Nanobody variants against a gamma-butyrobetaine hydroxylase-like N-terminal domain

The site considered here puts exposed strand backbone, hydrophobic side chains and charges of both signs close together, so a binder has to cover nonpolar surface without leaving buried polar groups short of partners. It belongs to a gamma-butyrobetaine hydroxylase-like N-terminal domain-containing protein from Actinomycetota, and the binder is a 119-residue nanobody. Every structure and outcome described here is computed, not measured.

Target sequence: MSPSASERQPDVTDITIERATMELRLEFDDGLSGTIGLTELRLNCPCATCRAARQAGRAPWPTSNSQQTLELTDASLVGAWGLGITWNDGHATGIYPFASLHDWIRLGRPGFTPDSGLGN

Starting nanobody: QVQLQESGGGLVQAGGSLRLSCAASGSNFSTYSFGWYRQAPGKEREFVAAIDSKKLLLYRDSVKGRFTISRDNAKNTVYLQMNSLKPEDTAVYYCAALVGLGDTIRRYWGQGTQVTVSS

Residues are numbered sequentially along each chain, without an antibody numbering scheme. In the starting model, CDR3 runs alongside a target strand, with the backbones of binder D103, I105 and R107 hydrogen-bonded to those of target I17, I15 and T13. CDR1 and CDR2 meet a second stretch of the target, from L77 to W81. Each variant is made from the best design so far, called the incumbent, and compared with it.

The first variant is D103Y/T104L, in CDR3. Besides its backbone bond, binder D103 lies against target I17 and R19 and forms a salt bridge with the arginine, while binder T104 only grazes target I15 and T16. The variant ranks far worse, and the prediction cannot place it reliably on the target. Loss of the salt bridge is a plausible cause, although the paired edits cannot be separated here.

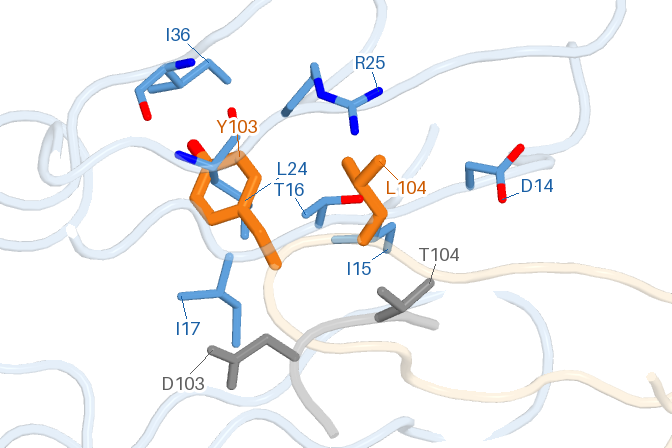
D103Y/T104L is laid onto the incumbent's pose, with old side chains in gray, new ones in orange and target D14, I15, T16, I17, L24, R25 and I36 in blue. Only one of the repeated predictions is pictured each time, with dashes for its possible hydrogen bonds; the text counts only contacts that most of the models share.

D103Y alone replaces the partner of target R19 and leaves binder T104 in place. The predicted effect is strongly negative, again with no dependable pose. The tyrosine is therefore enough to do the damage, probably because a neutral ring cannot stand in for a carboxylate beside an arginine.

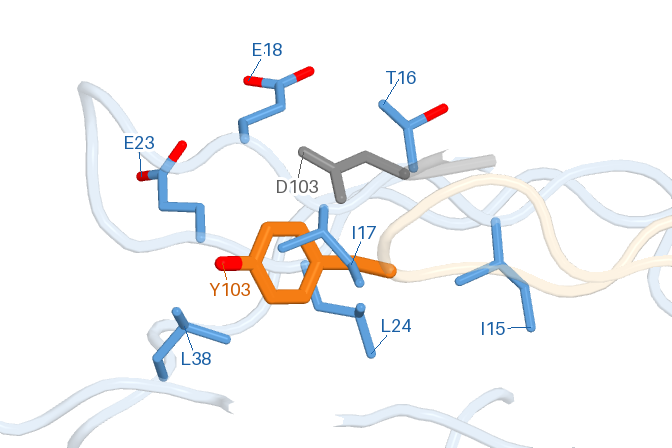
D103Y is laid onto the incumbent's pose, with target I15, T16, I17, E18, E23, L24 and L38.

R106N changes the CDR3 arginine that rests against target D14 and forms a salt bridge with it. This variant ranks far worse, and its position on the target is uncertain. Asparagine is shorter and uncharged, so it presumably offers neither the reach nor the attraction that the aspartate favors.

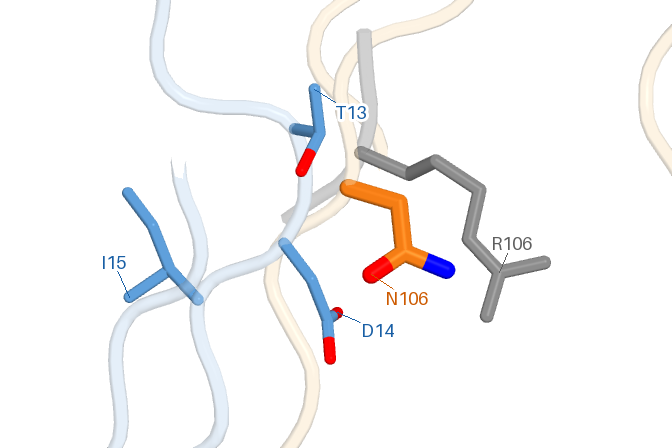
R106N is shown with target T13, D14 and I15.

In CDR1, S33V replaces a small polar residue that sits against target L77. The predicted effect is positive, and the variant becomes the incumbent. Valine keeps the contact with L77 and adds target A80, while binder R107 now touches target D11. A branched nonpolar side chain likely suits the leucine and alanine better than a hydroxyl does.

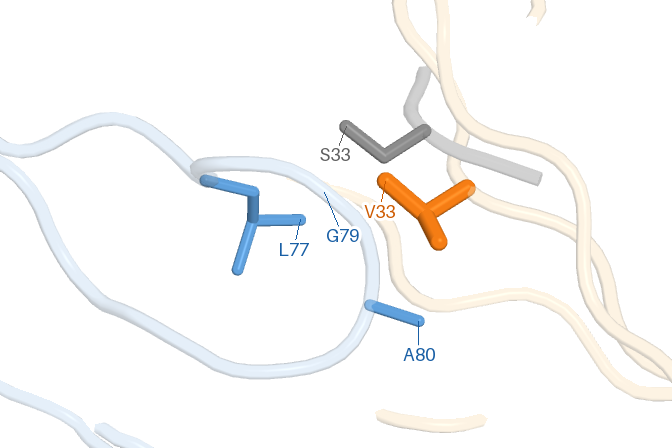
S33V is shown with target L77, G79 and A80.

With V33 carried forward, D103M/I105Y alters two of the CDR3 residues that pair with the target strand. Binder D103 holds the salt bridge to target R19, and the side chain of binder I105 contacts target I15 and L77. The variant ranks far worse and yields no trustworthy pose. Methionine removes the charge, and tyrosine may be too large for the isoleucine's space, but either edit could be responsible.

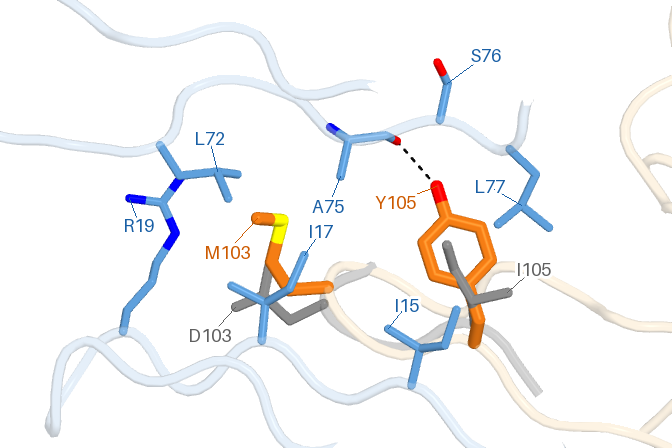
D103M/I105Y is shown with target I15, I17, R19, L72, A75, S76 and L77.

K55G/G100R edits a CDR2 position and a CDR3 position, neither of which has a consistent contact with the target. It ranks better, so both edits pass into the incumbent. The pose shifts, and binder R100 forms a salt bridge with target D74 and a hydrogen bond to the backbone of target A75, although it also comes near the positive charge of target R19. Binder G55 still has no settled contact, and binder R107 loses its contact with target D11. The arginine's new bonds are the most visible explanation, but the glycine could also contribute by changing the shape of CDR2.

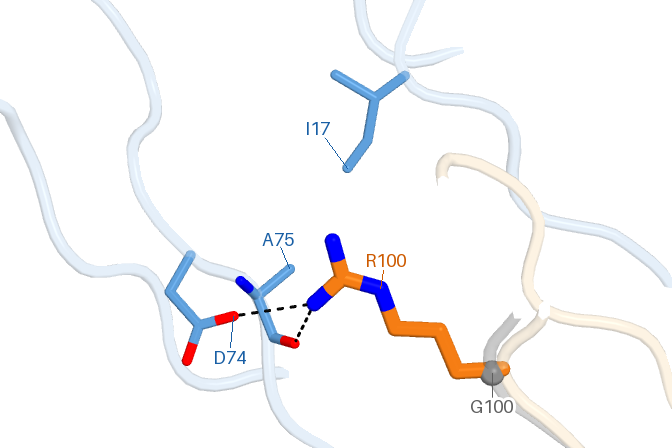
G100R is shown with target I17, D74 and A75.

L98V/T104E falls within CDR3. In the incumbent, binder L98 nestles against target V12, L77 and F98, while binder T104 brushes target I15 and T16. The predicted effect is strongly negative, and no reliable arrangement of the complex emerges. Valine may fall short of the hydrophobic cluster, or glutamate may be unwelcome beside a strand that already carries acidic residues.

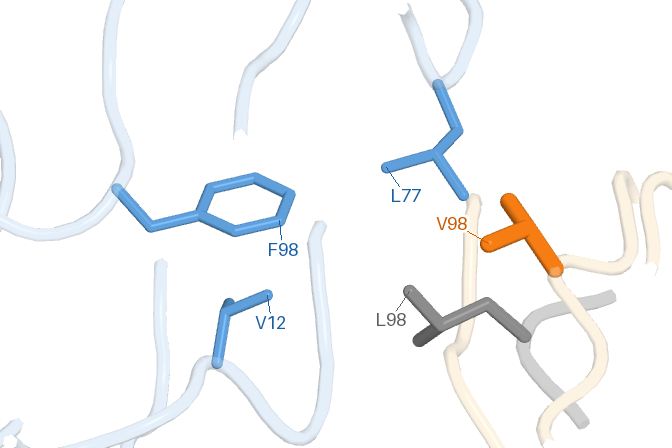
L98V is shown with target V12, L77 and F98.

D103Y is now tried on the incumbent carrying V33, G55 and R100, where the aspartate still contacts target I17 and pairs with target R19. It ranks far worse. This time there is a pose to inspect: tyrosine keeps the backbone bond to I17, lies against both target residues and even hydrogen-bonds to R19. The salt bridge is the interaction that disappears, which suggests that a neutral hydrogen bond is a poor substitute for charge here.

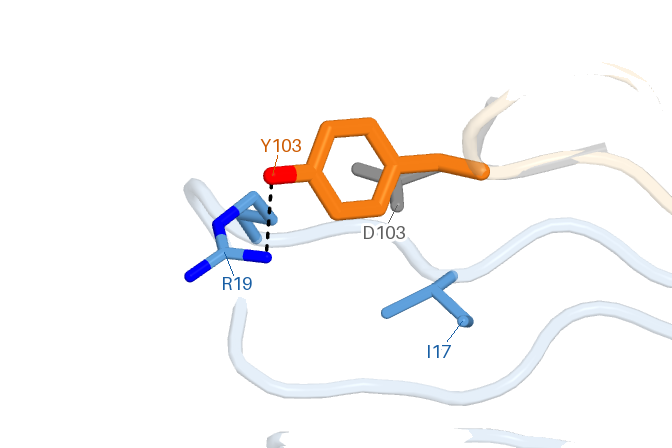
D103Y is shown with target I17 and R19.

V33S/D52Y returns position 33 to serine and puts a ring into CDR2. Binder V33 contacts target L77 and A80, and binder D52 sits against target G79 and hydrogen-bonds to its backbone. Together the edits have a large negative predicted effect. In a shifted pose, the serine hardly reaches L77, and the tyrosine leans on target V78 and G79 without the hydrogen bond. Binder L98 also loses target V12 and F98. Serine has already ranked below valine at position 33, so it likely accounts for some of the drop, and the missing hydrogen bond may add to it.

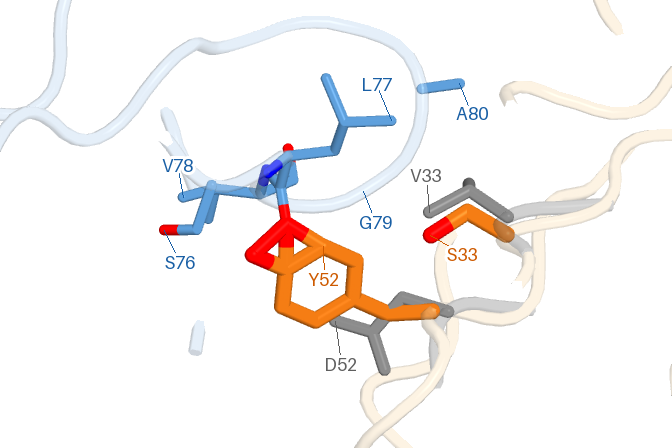
V33S/D52Y is shown with target S76, L77, V78, G79 and A80.

R100P/D103F replaces two charged CDR3 residues: R100, which bonds to target D74 and the backbone of A75, and D103, the partner of target R19. The result ranks far worse than the incumbent. Proline makes only glancing contact with target L77, while phenylalanine keeps the backbone bond to target I17 and rests on R19. The salt bridges are gone and proline may also constrain the loop, though the tyrosine variants suggest that losing the acid at 103 could be enough.

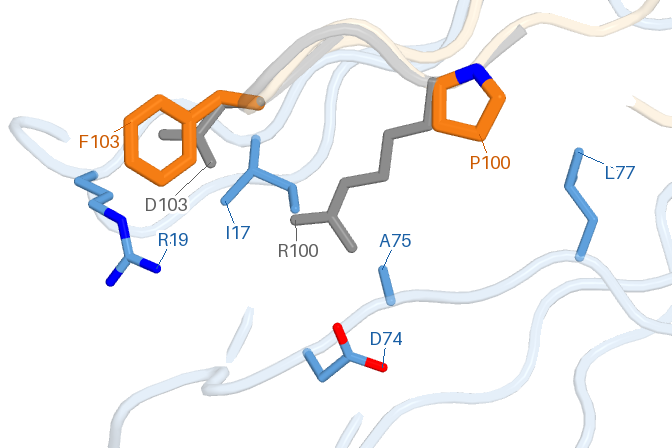
R100P/D103F is shown with target I17, R19, D74, A75 and L77.

R107A trims a CDR3 arginine that hydrogen-bonds to the backbone of target V12, lies against target T13 and pairs with the T13 backbone. The predicted effect is strongly negative. Alanine preserves the interactions with T13 but loses the bond to V12. The pose also moves, so that binder V33 no longer presses against target A80, nor binder D52 against target G79. The long side chain seems to anchor this end of CDR3 and help orient the whole nanobody.

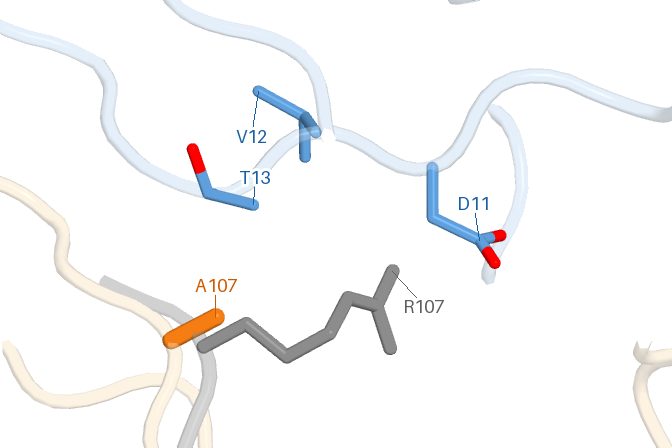
R107A is shown with target D11, V12 and T13.

L58D/R100Y combines edits in CDR2 and CDR3. Binder L58, which contacts target W81 in the starting model, only skims target P3 in the incumbent, and binder R100 bonds to target D74 and A75 while sitting near target R19. This variant ranks better and takes over as the incumbent. The tyrosine lies against target S76 and L77 and hydrogen-bonds to the L77 backbone, whereas the aspartate finds no regular partner. Elsewhere, binder framework residue R45 gains a salt bridge with target D29, binder T104 gains a hydrogen bond to target T16, and binder L98 loses target F98. Tyrosine plausibly helps by covering nonpolar surface and relieving repulsion from R19, but its share cannot be separated from that of L58D.

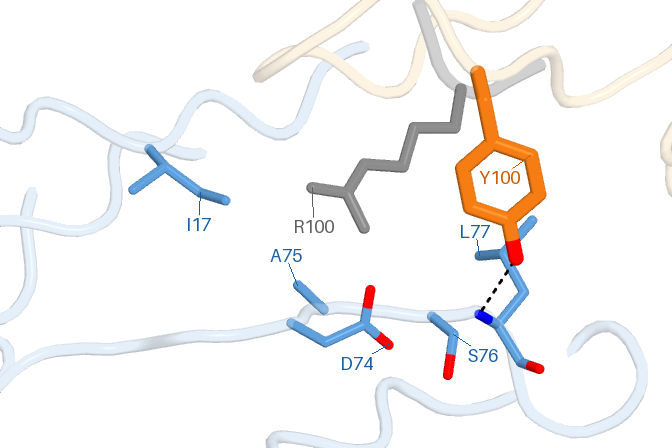
R100Y is shown with target I17, D74, A75, S76 and L77.

Y100F/R106Y removes the hydroxyl from the tyrosine that meets target S76 and L77, and replaces the arginine paired with target D14. It ranks far worse. Phenylalanine contacts target A75 and S76 and makes no bond to the L77 backbone, and the new tyrosine touches D14 without a salt bridge. Binder L98 and R107 regain contact with target F98 and D11, respectively. The lost polar interactions apparently outweigh this extra packing, though the cost of removing the hydroxyl alone remains unknown.

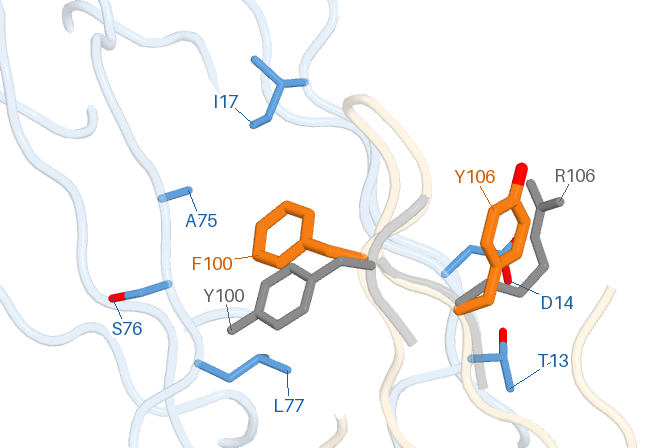
Y100F/R106Y is shown with target T13, D14, I17, A75, S76 and L77.

R106N is applied by itself to the same incumbent, again replacing the salt-bridge partner of target D14. The predicted effect is large and negative. Asparagine scarcely meets target T13 and D14. Binder Y100 loses its packing and hydrogen bond at target L77, and the bridge from binder R45 to target D29 breaks, although Y100 picks up target A75 and binder T104 settles against target T16. The charge pair at D14 thus appears to support contacts well beyond its own position.

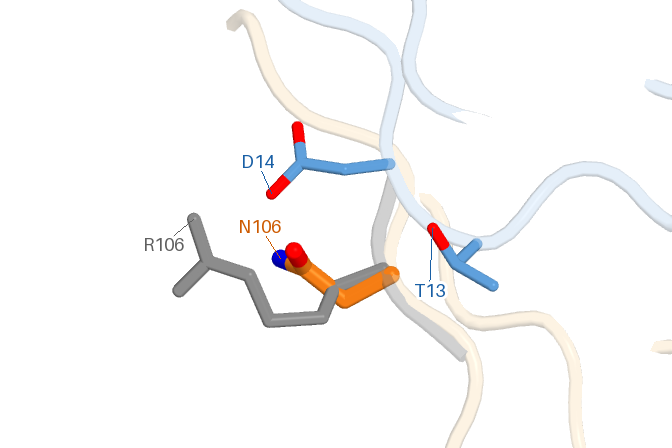
R106N is shown with target T13 and D14.

Y100G/D103G removes the CDR3 side chains that meet target S76 and L77 in one case and target I17 and R19 in the other. The variant ranks far worse, with a pose too uncertain to interpret. The glycines give up both ring and charge, and they may also leave the loop too flexible to pair readily with the target strand.

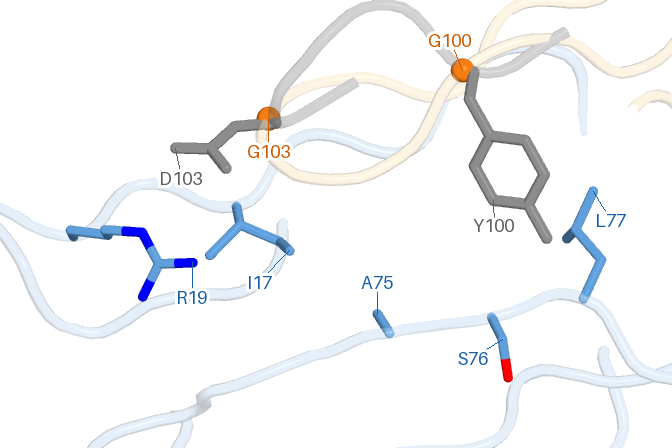
Y100G/D103G is shown with target I17, R19, A75, S76 and L77.

A50V enlarges a CDR2 residue that lies just within reach of target A80. Its predicted effect is strongly negative. Valine does make fuller contact with A80, so the contacts do not explain the result. Crowding of neighboring binder residues is possible, but that is conjecture.

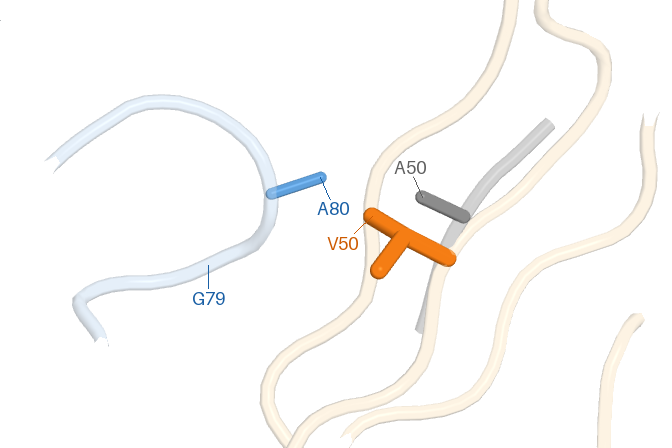
A50V is shown with target G79 and A80.

R106S/R107K changes the adjacent CDR3 arginines, the first paired with target D14 and the second bonded to the backbone at target V12 and T13. It ranks worse, though by less than the other variants at these positions. Serine hydrogen-bonds to D14, and lysine keeps the T13 interactions while exchanging the V12 bond for a salt bridge with target D11. Binder R45 loses its bridge to target D29. The replacement polar contacts may compensate in part for those of the arginines.

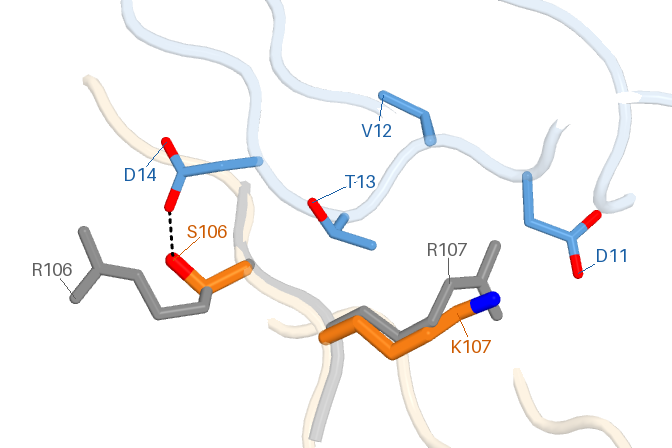
R106S/R107K is shown with target D11, V12, T13 and D14.

The best design overall is the incumbent produced by L58D/R100Y, which differs from the start by S33V/K55G/L58D/G100Y. It ranks far better than the starting nanobody, and its interface is predicted with confidence.

Final nanobody: QVQLQESGGGLVQAGGSLRLSCAASGSNFSTYVFGWYRQAPGKEREFVAAIDSKGLLDYRDSVKGRFTISRDNAKNTVYLQMNSLKPEDTAVYYCAALVYLGDTIRRYWGQGTQVTVSS

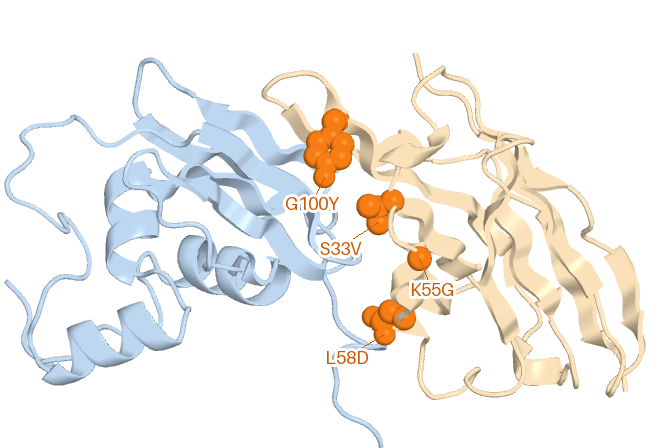
The whole final complex is shown with the target in pale blue, the binder in pale orange and the side chains that differ from the start as orange spheres.

The predictions favor a binder whose CDR3 pairs with the target strand through the backbone at positions 103, 105 and 107, supported by well-matched side chains. That means aspartate at 103 for target R19, arginine at 106 for target D14, and arginine at 107 to reach the backbone of target V12, each preference backed by a single-edit variant. Around this core in the final model, binder T104 bonds to target T16, and binder framework residues Y37, R45 and D61 meet target D11, D29 and M1.

Around target L77, the predictions favor nonpolar cover from binder V33, L98 and I105, together with a tyrosine at 100 that both packs and bonds to the backbone. Binder D52 adds a hydrogen bond to the backbone of nearby target G79. Of these choices, only valine over serine at 33 is isolated; the others, like G55 and D58, rest on paired edits. The changes to avoid are neutral replacements at binder positions 103, 106 and 107, even those that keep some contact, and valine in place of alanine at 50. With less certainty, the predictions also argue against a shorter side chain at 98 and large rings at 52 or 105.